The target is a DNA binding domain-containing protein of the excisionase family, from Actinomycetes.

Target sequence: MTQMAQPARVLYAVTEAMAMLNLSRSQIYELIRSDRLLTVTVGRRRLVPAESITAYVARLVAEAGHGHAA

Starting nanobody, numbered sequentially along the chain: DVQLVESGGGSVQAGGSLRLSCAASGRTAIIYAMAWFRQAPGKEREFVVAILRSVGLTSYADSVKGRFTISVDNAKDTVYLQMNSLKPEDTAVYYCAAFWIGSGPGKVYFYWGLGTQVTVSS

Modelled complex:
């Protein structure tokens, strides 16, 4: 049974970020390399904080939609 | 092609609530995410909120956090914006947008609705 309020996940795998952002692996790594998507390393794993995903999406959408006429 | 139809706009007094709806139709399977923008007279259109369809992850502008809530009904290809604790500065035309990310970082493509007026009086 799905609860109305569930704890938000704080860290995602790169493959999960790929699905969320509709980006290829190479596109995600280009964003990581260019500091446009912040990540952390836990052991051998590169993980993407939820806050990094939300900041990236908000910036992209705001910039693309700001003042833009269709 | 995707068509977006907003509804639910109107006039309320400060402190009141409104619920906006945006129904998408057409080739909706390509829509990556949906968003709301707003534009007050004489001001640039500004981002309000976006939601990623597949996972429900949301992102709000600071000015509306805690007051506005976006939700999605993927079966109906419809998003809703619940606006609570409305202030006169929320007065604007609210536009629904559907978007997808093209190849390459930073390439975002939008489909826009015609907008719905929200007026908040003191």
């Amino acid at each position: 049974m799905t609860q109305m309020a569930q704890p938000a996940r704080v860290l995602y795998a790169v493959t999960e970020a790929m699905a969320m952002l509709n980006l290829s692996r190479s596109q995600i790594y280009e964003l990581i390399r260019s500091d446009r998507l912040l990540t952390v390393t836990v052991g051998r794993r590169r993980l993407v904080p939820a806050e990094s995903i939300t900041a990236y999406v908000a910036r992209l959408v705001a910039e693309a939609g700001h003042g833009h006429a269709a | 092609d995707v068509q977006l139809v907003e509804s639910g706009g109107g006039s309320v007094q400060a402190g009141g609530s409104l619920r906006l709806s945006c129904a998408a139709s057409g080739r909706t399977a390509i829509i990556y995410a949906m968003a709301w923008f707003r534009q007050a007279p004489g001001k640039e259109r500004e981002f309000v909120v976006a939601i990623l369809r597949s996972v429900g992850l949301t992102s709000y502008a600071d000015s509306v956090k805690g007051r506005f809530t976006i939700s999605v009904d993927n079966a109906k290809d419809t998003v809703y914006l619940q606006m609570n604790s409305l202030k006169p500065e929320d007065t604007a035309v609210y536009y629904c947008a559907a978007f997808w990310i093209g190849s390459g970082p930073g390439k975002v493509y939008f489909y826009w609705g015609l907008g719905t007026q929200v007026t908040v009086s003191s």

All structures and changes in binding described here were computed, and none was measured.

## Round 1

L57H and S59Y in the nanobody's CDR2 were combined with G104T and F110N in CDR3. The starting design could not be placed reliably on the target, so the old residues had no known partners. The set was predicted to impair binding. The variant's placement was also uncertain, leaving no contacts to explain the result.

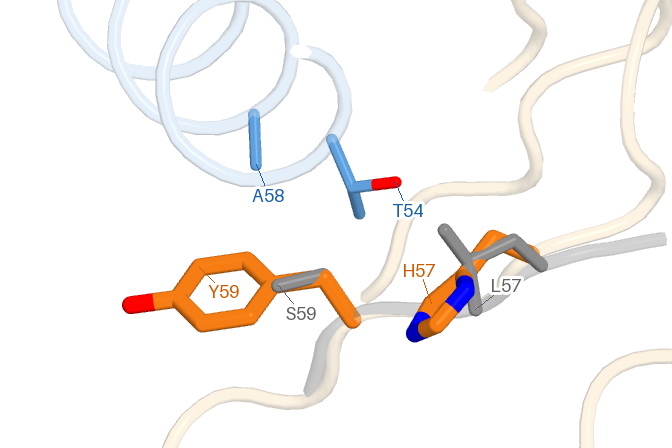
L57H and S59Y near target T54 and A58, with the old binder laid onto the new pose (old side chains gray, new ones orange, target residues blue). Each close-up shows one of several predicted models, with close polar atoms joined by dashes; the description keeps to bonds found in a majority of the models.

## Round 2

The starting design next received Y32H in CDR1, L57D in CDR2, and F99H and F110L in CDR3, all at positions without established contacts. Together they were predicted to impair binding. Three of the mutations made large side chains more polar, but with no dependable pose, the cause remained unknown.

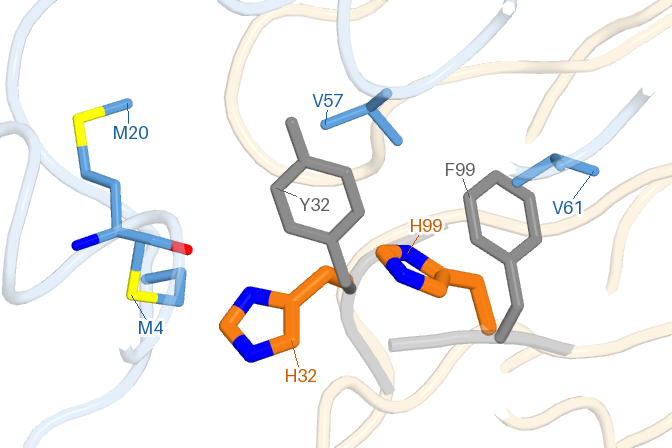
Y32H and F99H near target M4, M20, V57 and V61, with the old binder laid onto the new pose.

## Round 3

F99W and S103T enlarged two CDR3 residues whose partners were still undefined. The prediction was that the pair would impair binding. No trustworthy interface emerged to show why, and the starting sequence remained the working design.

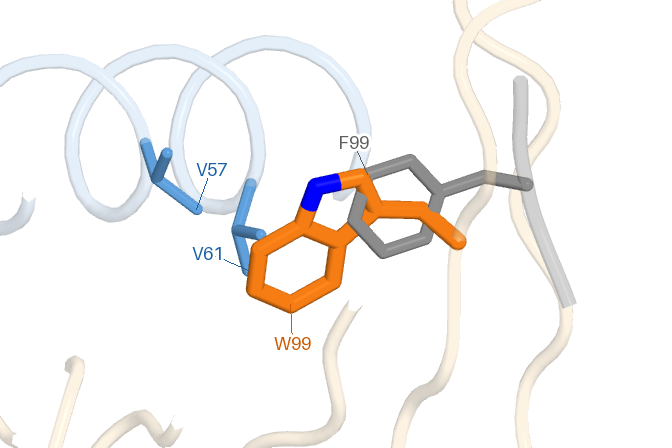
F99W with target V57 and V61.

## Round 4

Y32W enlarged an aromatic side chain in CDR1, and L52I moved a branch point in CDR2. Neither original residue had an assignable contact. Predicted binding was essentially unchanged. The pose stayed unresolved, and the pair was not kept.

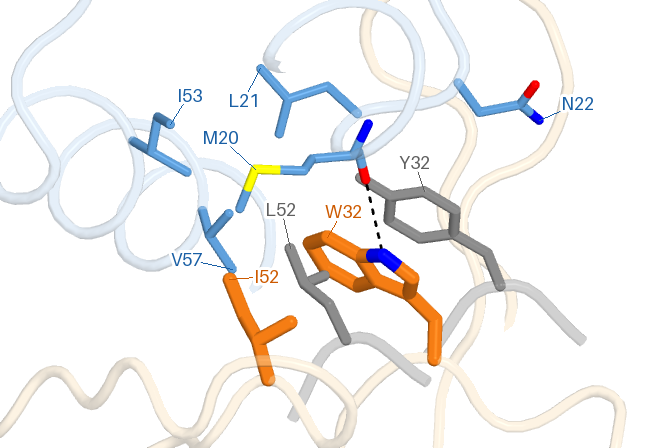
Y32W and L52I with target M20, L21, N22, I53 and V57.

## Round 5

Y32W was tried again, now with neighbouring A33V, S59Q in CDR2 and F110K in CDR3. The old residues' contacts were unknown. This combination was predicted to improve binding greatly and became the working design.

A well-defined pose appeared. W32 hydrogen-bonded to the backbone of target M20 and lay against target L21, V57 and L60, while V33 met target V61. Q59 hydrogen-bonded to target T54 and touched target A58. K110 rested on target A64 and hydrogen-bonded to its backbone.

Tryptophan plausibly suited its site because it offers both a broad nonpolar face and a hydrogen-bond donor. However, Y32W had brought no gain alongside L52I, so the credit belonged to the whole set.

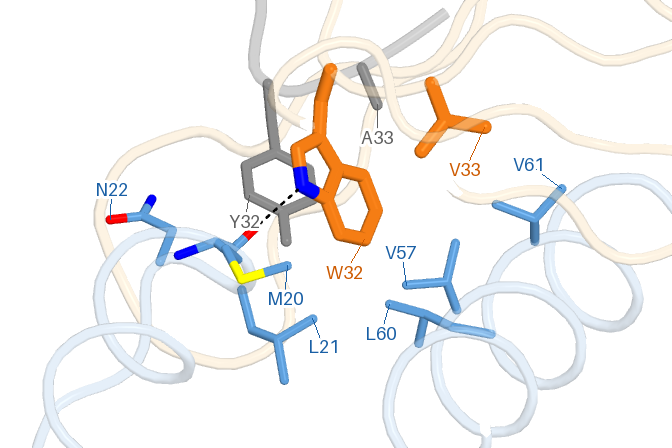
Y32W and A33V with target M20, L21, N22, V57, L60 and V61.

## Round 6

W100I and V108L both altered CDR3. W100 had no persistent contact with the target, whereas V108 touched target L60. The pair was predicted to improve binding and was carried forward.

L108 now reached target V61 as well as L60, and I100 still had no steady partner. The longer leucine probably covered this nonpolar helix face better, although an indirect effect of position 100 on the loop could not be excluded.

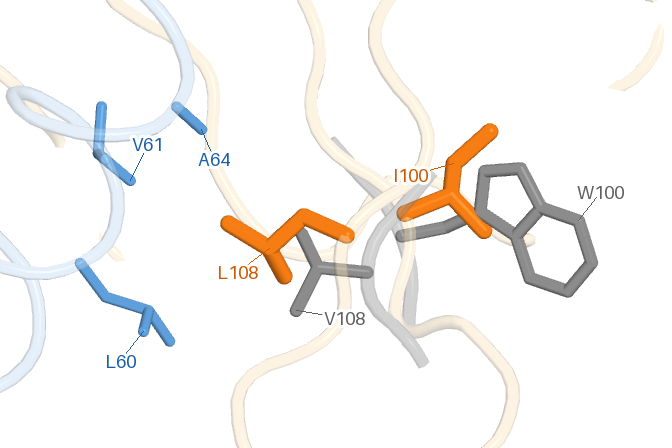
V108L and W100I with target L60, V61 and A64.

## Round 7

This round combined V33A, L52I, Q59S and I101L. V33 had lain against target V57 and V61, L52 against target M20, and I101 in CDR3 against target N22. Q59 had hydrogen-bonded to target T54 and touched target A58. The mutations were predicted to impair binding and were dropped.

A33 lost its hold on the target, and S59 only touched target T54. I52 added target V57, while L101 kept the old contact. Lost nonpolar packing at position 33 was a plausible cause, but it was not tested separately.

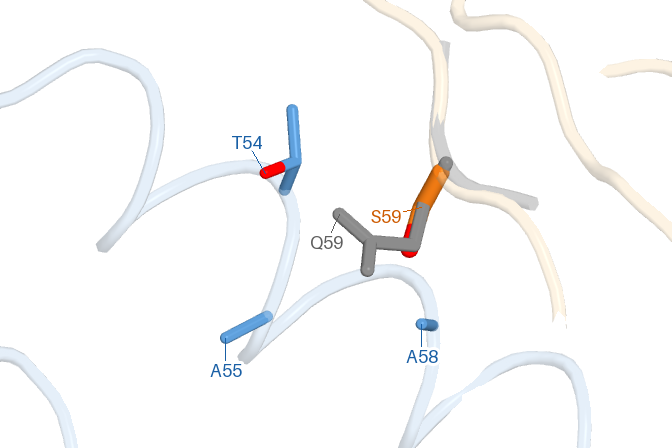
Q59S with target T54, A55 and A58.

## Round 8

G56E and L57F in CDR2 came with P105G and L108E in CDR3. G56 had no regular partner, L57 sat against target Y12, A50 and T54, P105 met target Q27, and L108 covered target L60 and V61. A severe impairment of binding was predicted.

The variant could no longer be placed reliably. Putting a charge against the nonpolar helix at position 108 was probably costly, though added bulk at 57 or a looser loop at 105 could also have contributed.

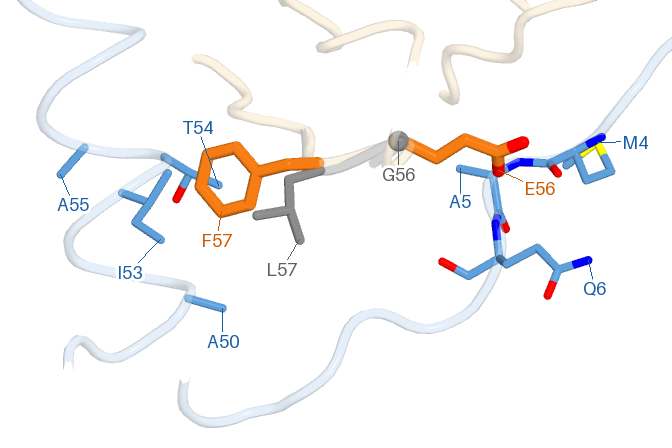
L57F and G56E near target M4, A5, Q6, A50, I53, T54 and A55, with the variant laid onto the earlier design's pose.

## Round 9

L52I was paired with S103P. L52 had touched target M20, and S103 had no lasting contact. The mutations were predicted to leave binding about the same and were not adopted.

I52 traded target M20 for target V57, and P103 found no steady partner. Exchanging one nonpolar contact for another may have made little net difference.

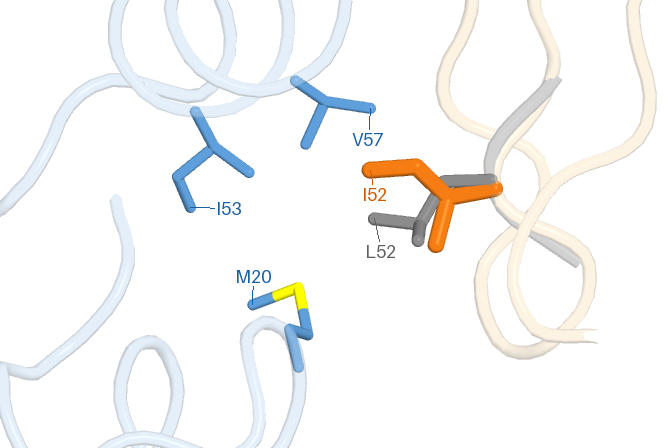
L52I with target M20, I53 and V57.

## Round 10

The mutations were W32V, L52E, T58N and K110V. W32 had hydrogen-bonded to the backbone of target M20 amid target L21, V57 and L60. L52 had touched target M20, T58 had grazed target T54, and K110 had bonded to the backbone of target A64. The set was predicted to impair binding sharply.

The pose became uncertain. Valine could supply neither hydrogen bond, and glutamate brought charge to a nonpolar patch. Any of these could have driven the loss.

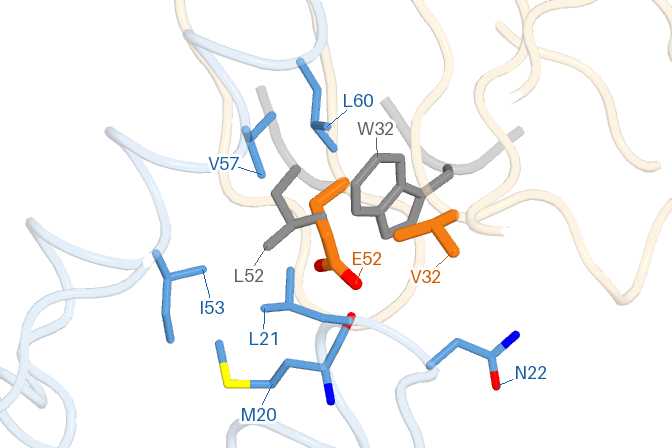
W32V and L52E with target M20, L21, N22, I53, V57 and L60.

## Round 11

Q59S returned, this time with I101T. Q59 had hydrogen-bonded to target T54 and touched target A58, while I101 simply rested against target N22. The pair was predicted to improve binding, giving a new working design.

T101 kept its contact and added a hydrogen bond to target N22, suggesting that a small hydroxyl side chain suited this polar loop residue. S59 touched target T54 without bonding to it. The glutamine's hydrogen bond was therefore dispensable here, which made Q59S a less likely culprit in round 7.

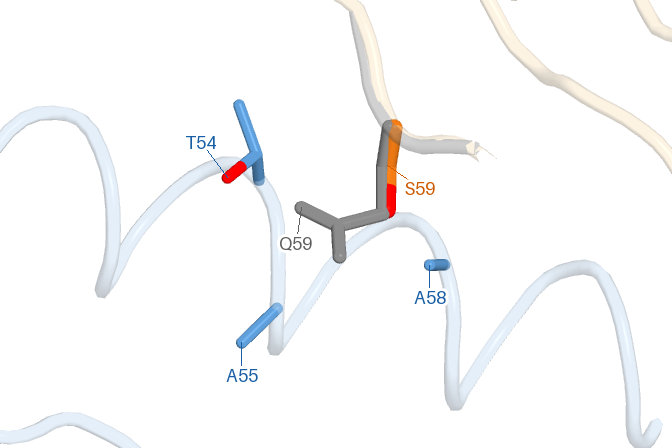
Q59S with target T54, A55 and A58.

## Round 12

V55T in CDR2 joined T101L, L108S and K110F. V55 had touched target M20, and L108 now spanned target L60, V61 and A64. T101 and K110 had hydrogen-bonded to target N22 and the target A64 backbone, respectively. These changes were predicted to impair binding heavily.

The pose shifted. T55 and L101 kept their neighbours, but both hydrogen bonds disappeared and S108 lost contact. F110 spread over target V61, A64, G65 and H68. Elsewhere, binder F99 gained target L60 and binder L57 lost target Y12. The new aromatic packing apparently could not offset the losses.

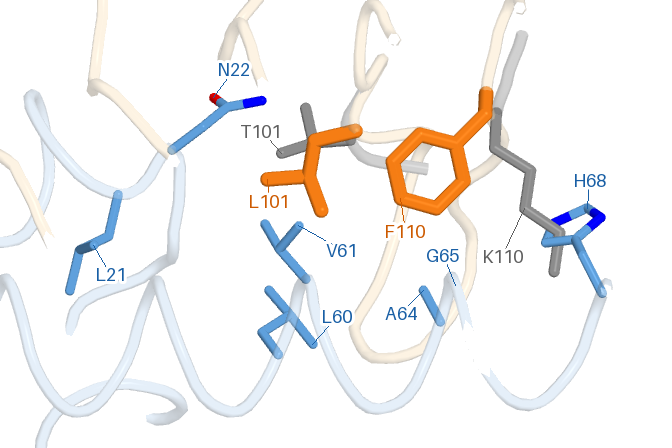
K110F and T101L with target L21, N22, L60, V61, A64, G65 and H68.

## Round 13

W32F and S59D altered the residue bonded to the target M20 backbone and the one touching target T54. The pair was predicted to impair binding by a wide margin.

No dependable pose remained. Phenylalanine is aromatic but smaller than tryptophan and lacks its ring NH, so it probably could not fill the same role. The new charge at position 59 may have added to the cost.

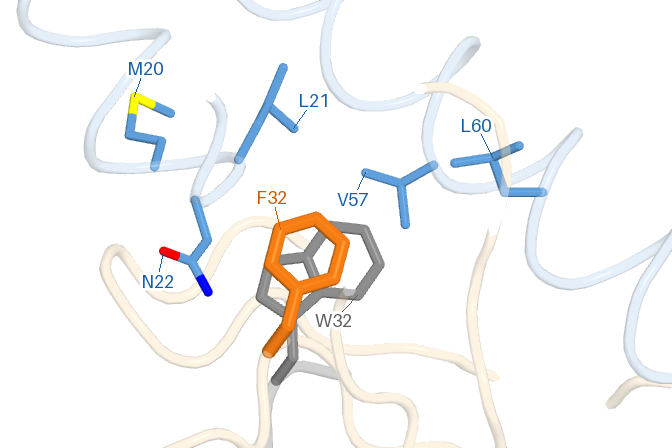
W32F with target M20, L21, N22, V57 and L60.

## Round 14

G104R and L108I were both in CDR3, where G104 had brushed target Q27 and L108 had covered target L60, V61 and A64. The modelled effect was to impair binding.

R104 found no steady partner, and I108 retained only target L60, although binder K110 gained packing against target A64. Like the earlier valine, isoleucine branches close to the backbone, and it seemed to cover the helix less well than leucine. The arginine's share was unresolved.

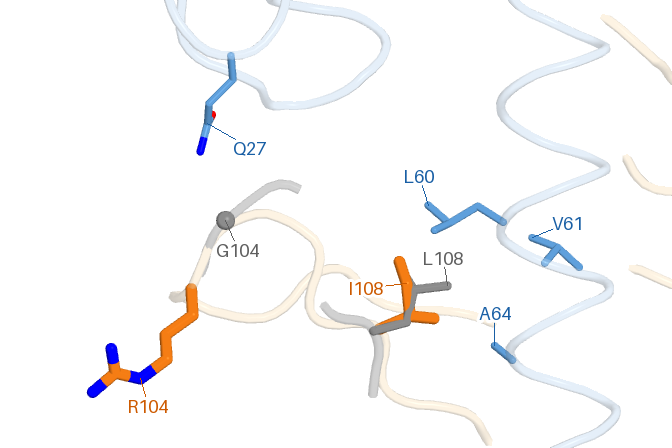
L108I and G104R with target Q27, L60, V61 and A64.

## Round 15

L108I was next paired with L52P, replacing the leucines that met target L60, V61 and A64 and target M20, respectively. Binding was predicted to be badly impaired.

The interface could no longer be defined. Since a pose had survived L108I in round 14, proline was the likelier cause of the larger loss, perhaps through distortion of the CDR2 backbone.

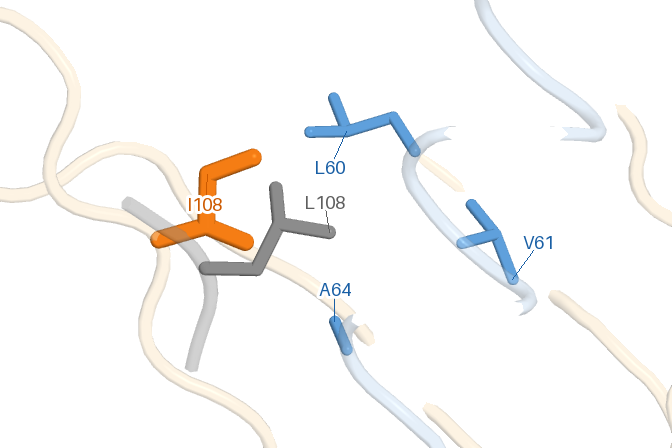
L108I with target L60, V61 and A64.

## Round 16

W32R and L108F changed two residues that both touched target L60. W32 also met target L21 and V57 and bonded to the M20 backbone, while L108 extended to target V61 and A64. The pair was predicted to impair binding drastically.

Placement again became unreliable. Arginine can donate hydrogen bonds, but its charge probably suited these nonpolar surroundings poorly. Phenylalanine may also have been too bulky at position 108.

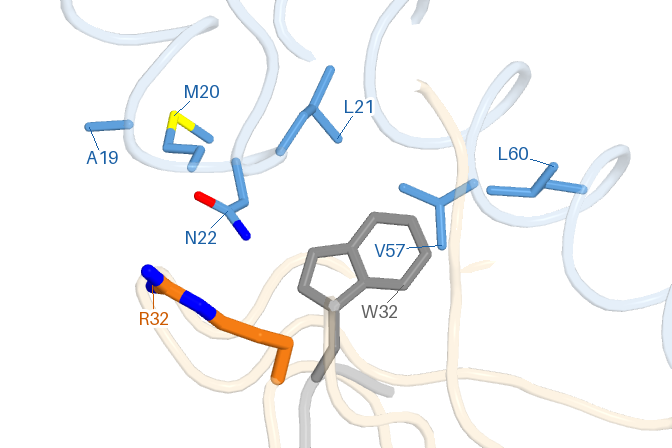
W32R with target A19, M20, L21, N22, V57 and L60.

## What the target wants

The best design came from round 11 and was predicted to bind far better than the start, with a well-defined interface. It carried Y32W, A33V, W100I, I101T, V108L and F110K, with position 59 back at serine.

Final sequence: DVQLVESGGGSVQAGGSLRLSCAASGRTAIIWVMAWFRQAPGKEREFVVAILRSVGLTSYADSVKGRFTISVDNAKDTVYLQMNSLKPEDTAVYYCAAFITGSGPGKLYKYWGLGTQVTVSS

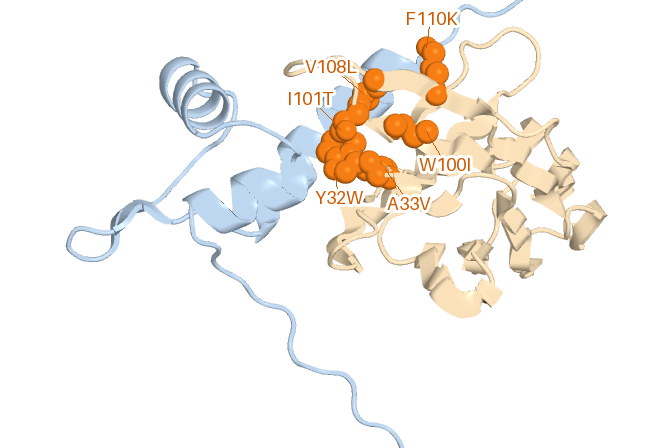
The final complex, with the target pale blue, the binder pale orange and side chains that differ from the start as orange spheres.

The predictions favor nonpolar coverage of target M20 and L21 and of the helix face bearing V57, L60, V61 and A64. On the binder, that meant tryptophan at 32, which also bonded to the target M20 backbone, valine at 33 and leucine at 108. Binder L52 and V55 covered target M20, with isoleucine apparently tolerated at 52. Binder L57 met target Y12, A50, I53 and T54, and binder F99 met target V61 and A64.

Around this core, the predictions favor hydrogen-bonding side chains: threonine at 101 for target N22 and lysine at 110 for the target A64 backbone. Serine sufficed at 59. The framework also took part, though it was never varied. Binder F37, F47 and W112 lay along the helix from target A58 to G65, while binder E44 and R45 hydrogen-bonded to target H66 and the G65 backbone.

The predictions argue against replacing binder W32, shrinking V33 or L108, putting charge at 52 or 108, or placing proline at 52. Every round changed several residues, so these preferences remain inferences from combinations.